# Tuning a minibinder against a four helix bundle protein

The target is a four helix bundle protein from Verrucomicrobiales.

Target sequence: MTDLPDRTKKFASRIINMYLALPKHDLTKVFGPQILRSATSVAAQTREGKRPKSPKDFISKIEGAIQELEETTLWLELIQDHKLLKPARLKDLFQEASELNAIMTTVVVQAKRKL

Starting binder: MKKLTPEQQRELEEAADQYIAAGGDLSEKSPPLAKAYIKAFDEKFDLSLDTFIVAQLDFFAAVMRRRQ

The two are predicted to dock like this:
Amino acid sequence: MTDLPDRTKKFASRIINMYLALPKHDLTKVFGPQILRSATSVAAQTREGKRPKSPKDFISKIEGAIQELEETTLWLELIQDHKLLKPARLKDLFQEASELNAIMTTVVVQAKRKL
Amino acid sequence: MKKLTPEQQRELEEAADQYIAAGGDLSEKSPPLAKAYIKAFDEKFDLSLDTFIVAQLDFFAAVMRRRQ
């Protein structure tokens, strides 16, 4: 079934696969662990949002996921800017991050409007 | 969270179809159009906040399935 938690889990898996393709490099030793933490946190918080304690808790979990997704995007940008992987390898990851951001932002903004 | 009724689910699937036919997608430029369709659905059924959250998630899931 395709839903937001499933998509964020798949996104985290694609980030893990990208990490495994990073070259042996001092920058990989810094960017790699950081992007693994942030990308898996997007998936974890989105999954927590499936069973929120309240609508406000739901909003808080998705806001957290958005923050982690922005951080993940930063690490992808730095990986690309410093040529650790070719742009072609990262293109689909950037697109997915952008789509997830748009969906989560829409959901949060609209939920806040009804508070 | 509360589930949508069968009627609400049917109409949500139709809303996802109409959204895509109107040029809606999942890109960063989609939020204004997506908000309009979600708002119209909410207004039609006068949803509680709990049900509205489910409706939004189900709307995007329906769009995702159609984009596969």

All structures and binding effects here are computed estimates that only experiments could confirm.

## 1. E28P

With E28P, the binder is predicted to bind about as tightly as the starting design. In the binder's second helix, E28 hydrogen-bonds to target S98, whereas proline can only rest against it. Binder P31 leaves target A102, and binder R67 gains a salt bridge to target E99 but also nears the like-charged R7. These shifts may cancel out, and the starting design remains the running best.

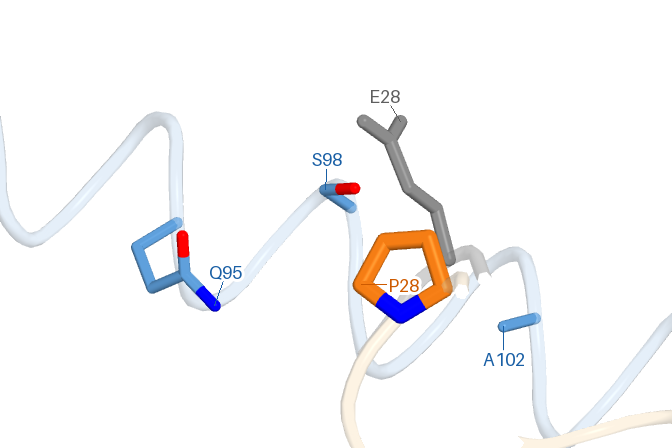
Binder change E28P near target Q95, S98 and A102, with the old side chain gray, the new one orange and target residues blue. These views use one predicted model apiece and draw its polar contacts as dashes; the discussion ignores those that don't recur across predictions.

## 2. K39N

The K39N variant's predicted grip is tighter than before. K39, also in the second helix, only grazes target Q110 and R113. Asparagine hydrogen-bonds to Q110, and binder I53 picks up a contact with target A111. The benefit could come from these contacts or from removing a positive charge near the target's R113. K39N is carried forward.

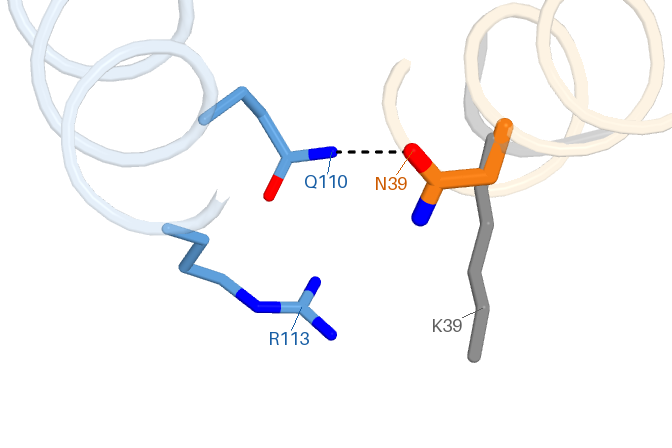
K39N beside target Q110 and R113.

## 3. L57A

For L57A, we'd expect binding to be far weaker than the running best's. L57, in the binder's third helix, lies against target F58 and V107. With alanine, the complex cannot be modelled reliably, so there are no new contacts to compare. A lone methyl group probably leaves this hydrophobic patch underfilled. Leucine stays.

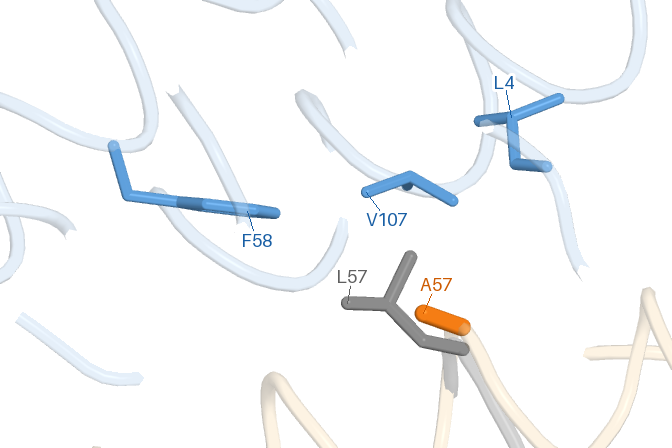
L57A with target L4, F58 and V107.

## 4. L26V

In this binder, L26V sharply reduces predicted binding. L26 sits in a loop and touches target I103. Valine keeps that contact and adds target E99, but binder M64 loses target D3 and L4, and binder E28 loses its bond to target S98. The shorter, branched side chain may shift how the binder sits, though the contacts do not clearly account for so large a drop. The change is discarded.

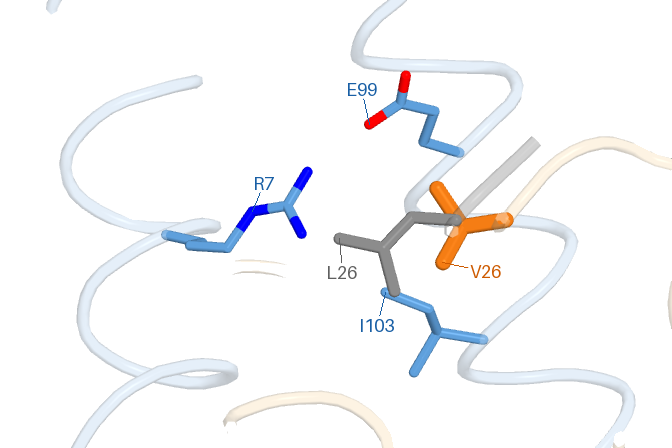
L26V with target R7, E99 and I103.

## 5. N39Q

What N39Q does to predicted binding, relative to the running best, is essentially nothing. Glutamine is one carbon longer and only brushes target Q110, where asparagine makes a hydrogen bond. That bond therefore seems dispensable. Both neutral amides do well here, suggesting that the gain in step 2 owes more to removing lysine. N39 is retained.

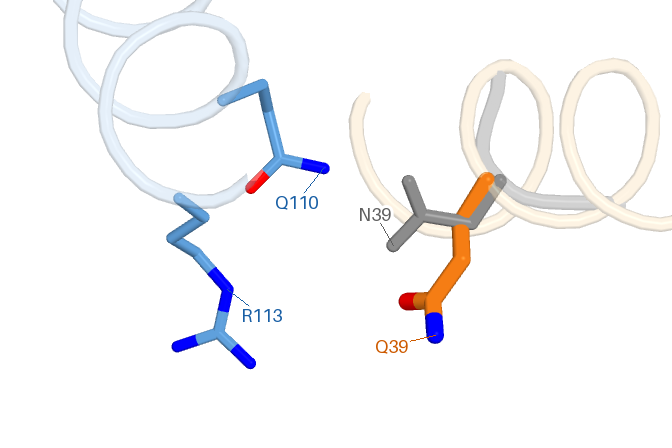
N39Q beside target Q110 and R113.

## 6. F60L

Think of F60L as a downgrade to predicted binding. From the binder's third helix, F60 spreads its ring across target I103, T106 and V107. Leucine reaches only I103, while binder I53 loses target A111 and binder Q56 no longer nestles against target Q110. Leucine is hydrophobic too, but seems too small to cover this surface. F60 stays.

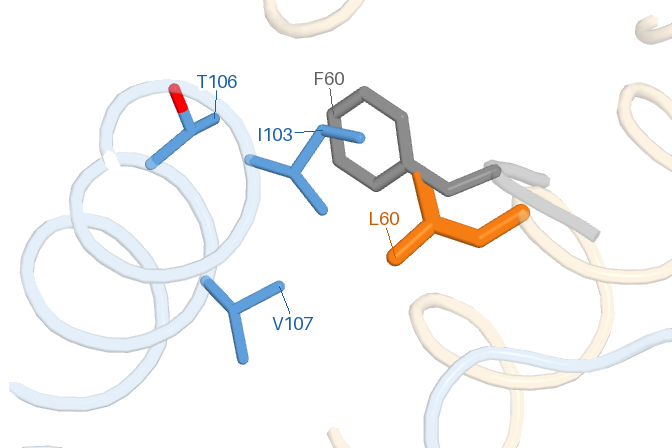
F60L against target I103, T106 and V107.

## 7. L57I

With L57I, the modelled binder holds the target much less tightly. Isoleucine keeps leucine's contact with target F58 but misses V107, and a new hydrogen bond from binder N39 to target R113 does not compensate. Isoleucine matches leucine in size but branches closer to the backbone. Together with the alanine result, this suggests that the site needs leucine's shape as well as its bulk, and L57 is kept.

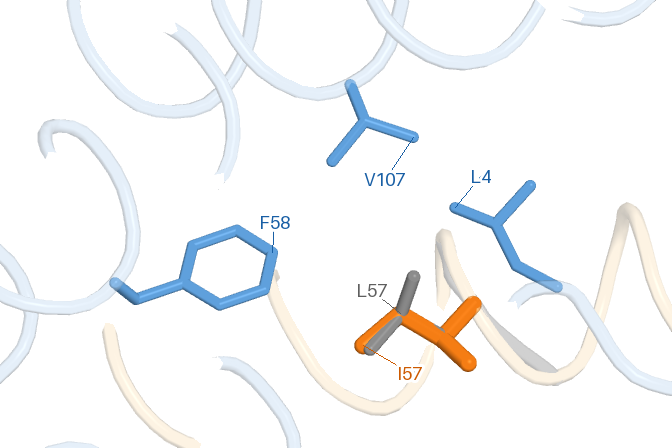
L57I with target L4, F58 and V107.

## 8. D42W

The D42W variant's computed grip is far looser than before. D42, in the binder's second helix, forms a salt bridge with target K114. Tryptophan still touches that lysine but cannot pair with its charge. Binder N39 gains a hydrogen bond to K114, yet binder L47 loses its backbone bond to it, and binder L49 and I53 both leave target A111. Lost charge and added bulk may each contribute, so D42 stays.

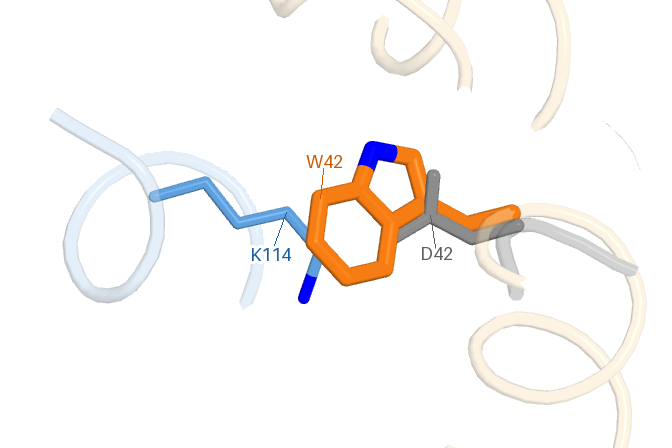
D42W beside target K114.

## 9. S27R

For S27R, we'd expect weaker binding than the running best's. S27, in a binder loop, skims target E99 and A102. Arginine adds a glancing contact with target Q95 but forms no salt bridge with E99, despite their opposite charges. The contacts do not explain the decline, and serine is kept.

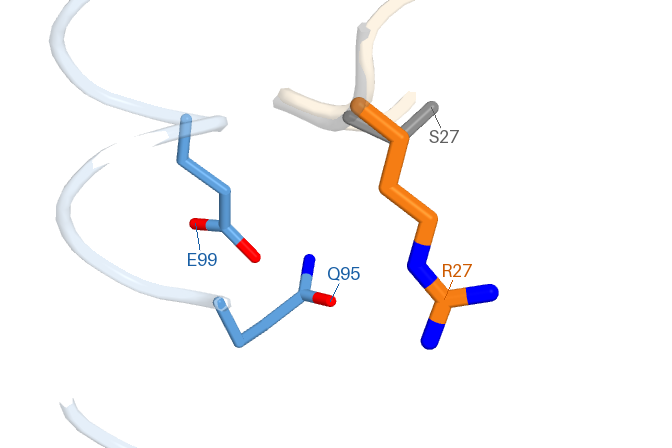
S27R near target Q95 and E99.

## 10. F60I

In this binder, F60I greatly reduces predicted binding. Like leucine, isoleucine touches target I103 but gives up the ring's contacts with T106 and V107. The bond from binder E28 to target S98 also disappears. Neither aliphatic side chain appears to replace a broad, flat ring, and isoleucine's poorer fit in a helix may add to the cost. The change is rejected.

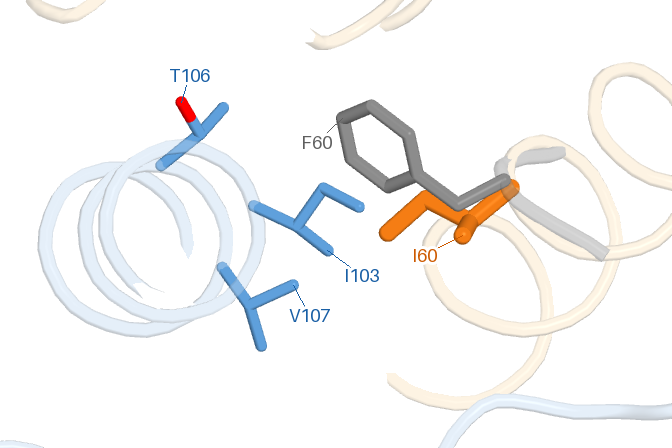
F60I against target I103, T106 and V107.

## 11. F60Y

Relative to the running best, F60Y improves predicted binding. Tyrosine preserves phenylalanine's contacts with target I103, T106 and V107, supporting the idea that this patch suits an aromatic ring. No new hydrogen bond appears for the hydroxyl, so the contacts leave tyrosine's advantage unexplained. The running best is now K39N/F60Y.

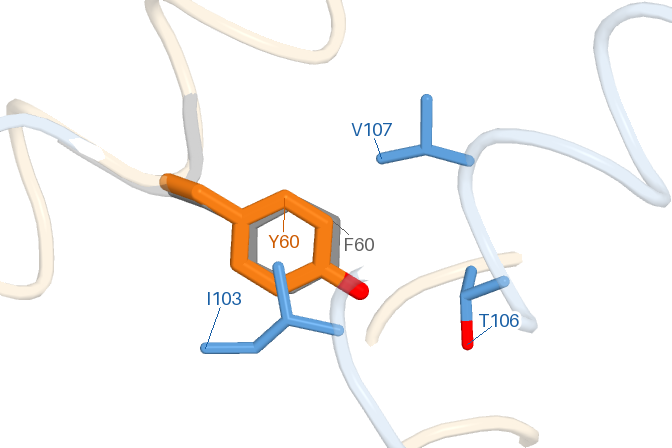
F60Y against target I103, T106 and V107.

## 12. K35P

Think of K35P as a step down in predicted binding. K35, in the binder's second helix, lies along target T106 and Q110, and proline touches both as well. Binder L26 gains target E99, but binder E28, P31 and Y60 lose target S98, A102 and T106, respectively. Proline lacks lysine's reach and charge and may also distort the helix. K35 stays.

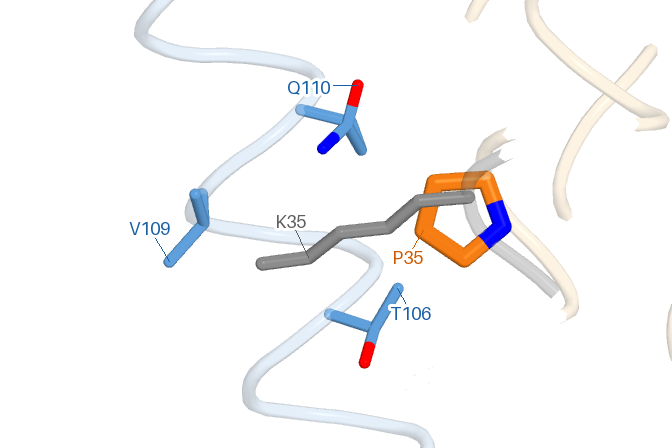
K35P near target T106, V109 and Q110.

## 13. L49A

With L49A, the binder is predicted to hold on about as tightly. L49, in the third helix, contacts target P55, A111, K114 and L115. Alanine retains only P55 and K114, and binder Q68 loses its hydrogen bond to target T2. Unlike L57, this leucine seems to contribute little despite its many neighbors. With no gain, the running best keeps L49.

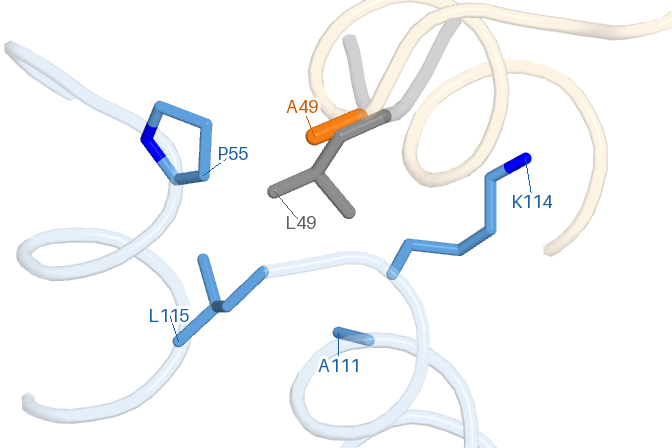
L49A with target P55, A111, K114 and L115.

## 14. A61L

The A61L variant's predicted grip is much looser than before. A61, in the binder's third helix, sits against target D3. With leucine, no dependable bound arrangement emerges. A likely reason is that the larger, greasy side chain crowds the aspartate where only a small one fits. Alanine is retained.

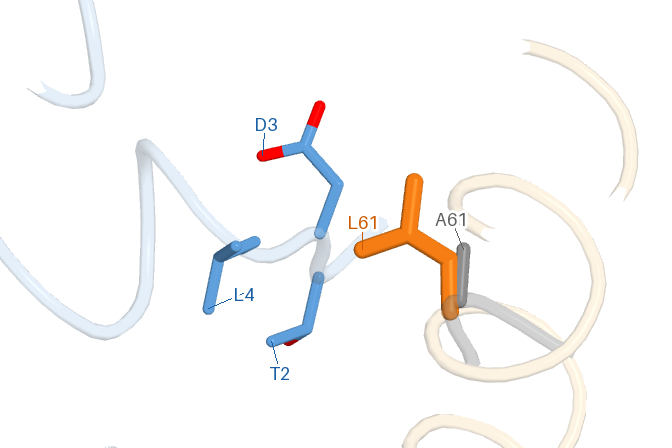
A61L, with the variant laid onto the earlier design's pose, near target T2, D3 and L4.

## 15. K35I

For K35I, we'd expect binding to fall below the running best's. Isoleucine keeps lysine's contact with target Q110 but not T106. Binder K29 gains a hydrogen bond to target N101 and a contact with A102, and binder L26 meets target E99. Meanwhile, binder E28 and N39 lose their bonds to target S98 and Q110, and binder P31 leaves target A102. Both replacements at position 35 rearrange nearby contacts, suggesting that lysine's long, flexible chain suits this spot. K35 stays.

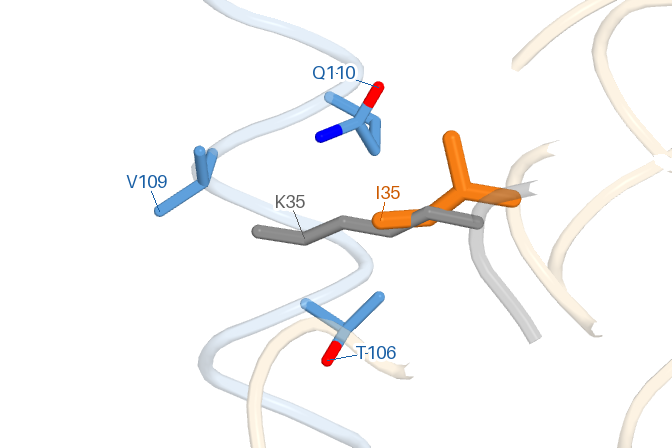
K35I near target T106, V109 and Q110.

## 16. P31V

In this binder, P31V boosts predicted binding. P31, in the second helix, rests on target A102, whereas valine only grazes A102 and T106. Binder L26 gains target E99, and binder E28 loses its bond to target S98. These contacts offer no clear explanation, but valine restores a backbone NH and may let the helix settle more favorably. P31V is carried forward.

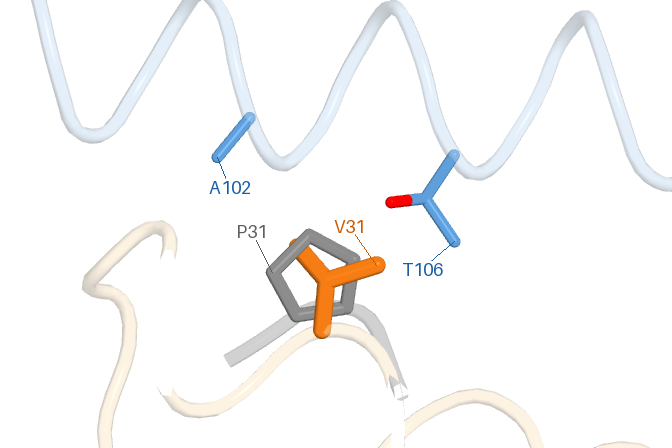
P31V near target A102 and T106.

## The resulting design

The best design overall is P31V/K39N/F60Y. Its interface is modelled with confidence, and it is predicted to bind far better than the starting design.

Final binder: MKKLTPEQQRELEEAADQYIAAGGDLSEKSVPLAKAYINAFDEKFDLSLDTFIVAQLDFYAAVMRRRQ

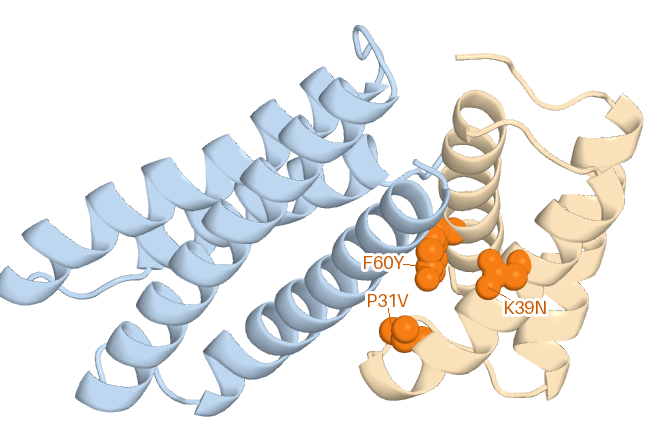
The whole final complex, with the target pale blue, the binder pale orange and the side chains that differ from the start as orange spheres.

## What this target wants from a binder

The predictions favor a closely fitted hydrophobic core on the binder's third helix: leucine at 57 against target F58 and V107, and an aromatic ring at 60, preferably tyrosine, across target I103, T106 and V107. They also favor a small alanine at 61 beside target D3, while position 49 tolerates alanine or leucine. Binder F52, I53, Q56 and M64 line the interface too, but no step varies them.

Around this core, the predictions favor binder D42 paired with target K114, a neutral amide at 39 near target Q110 and R113, lysine at 35, and valine over proline at 31. In the binder's loop, they favor leucine at 26 against target I103 and serine over arginine at 27. The hydrogen bond from binder E28 to target S98 appears optional.

The changes to avoid, by these estimates, are shortening or rebranching the binder's L26 and L57, removing the ring at 60, adding bulk at 61, trading D42 for a large uncharged residue, and putting proline or isoleucine at 35.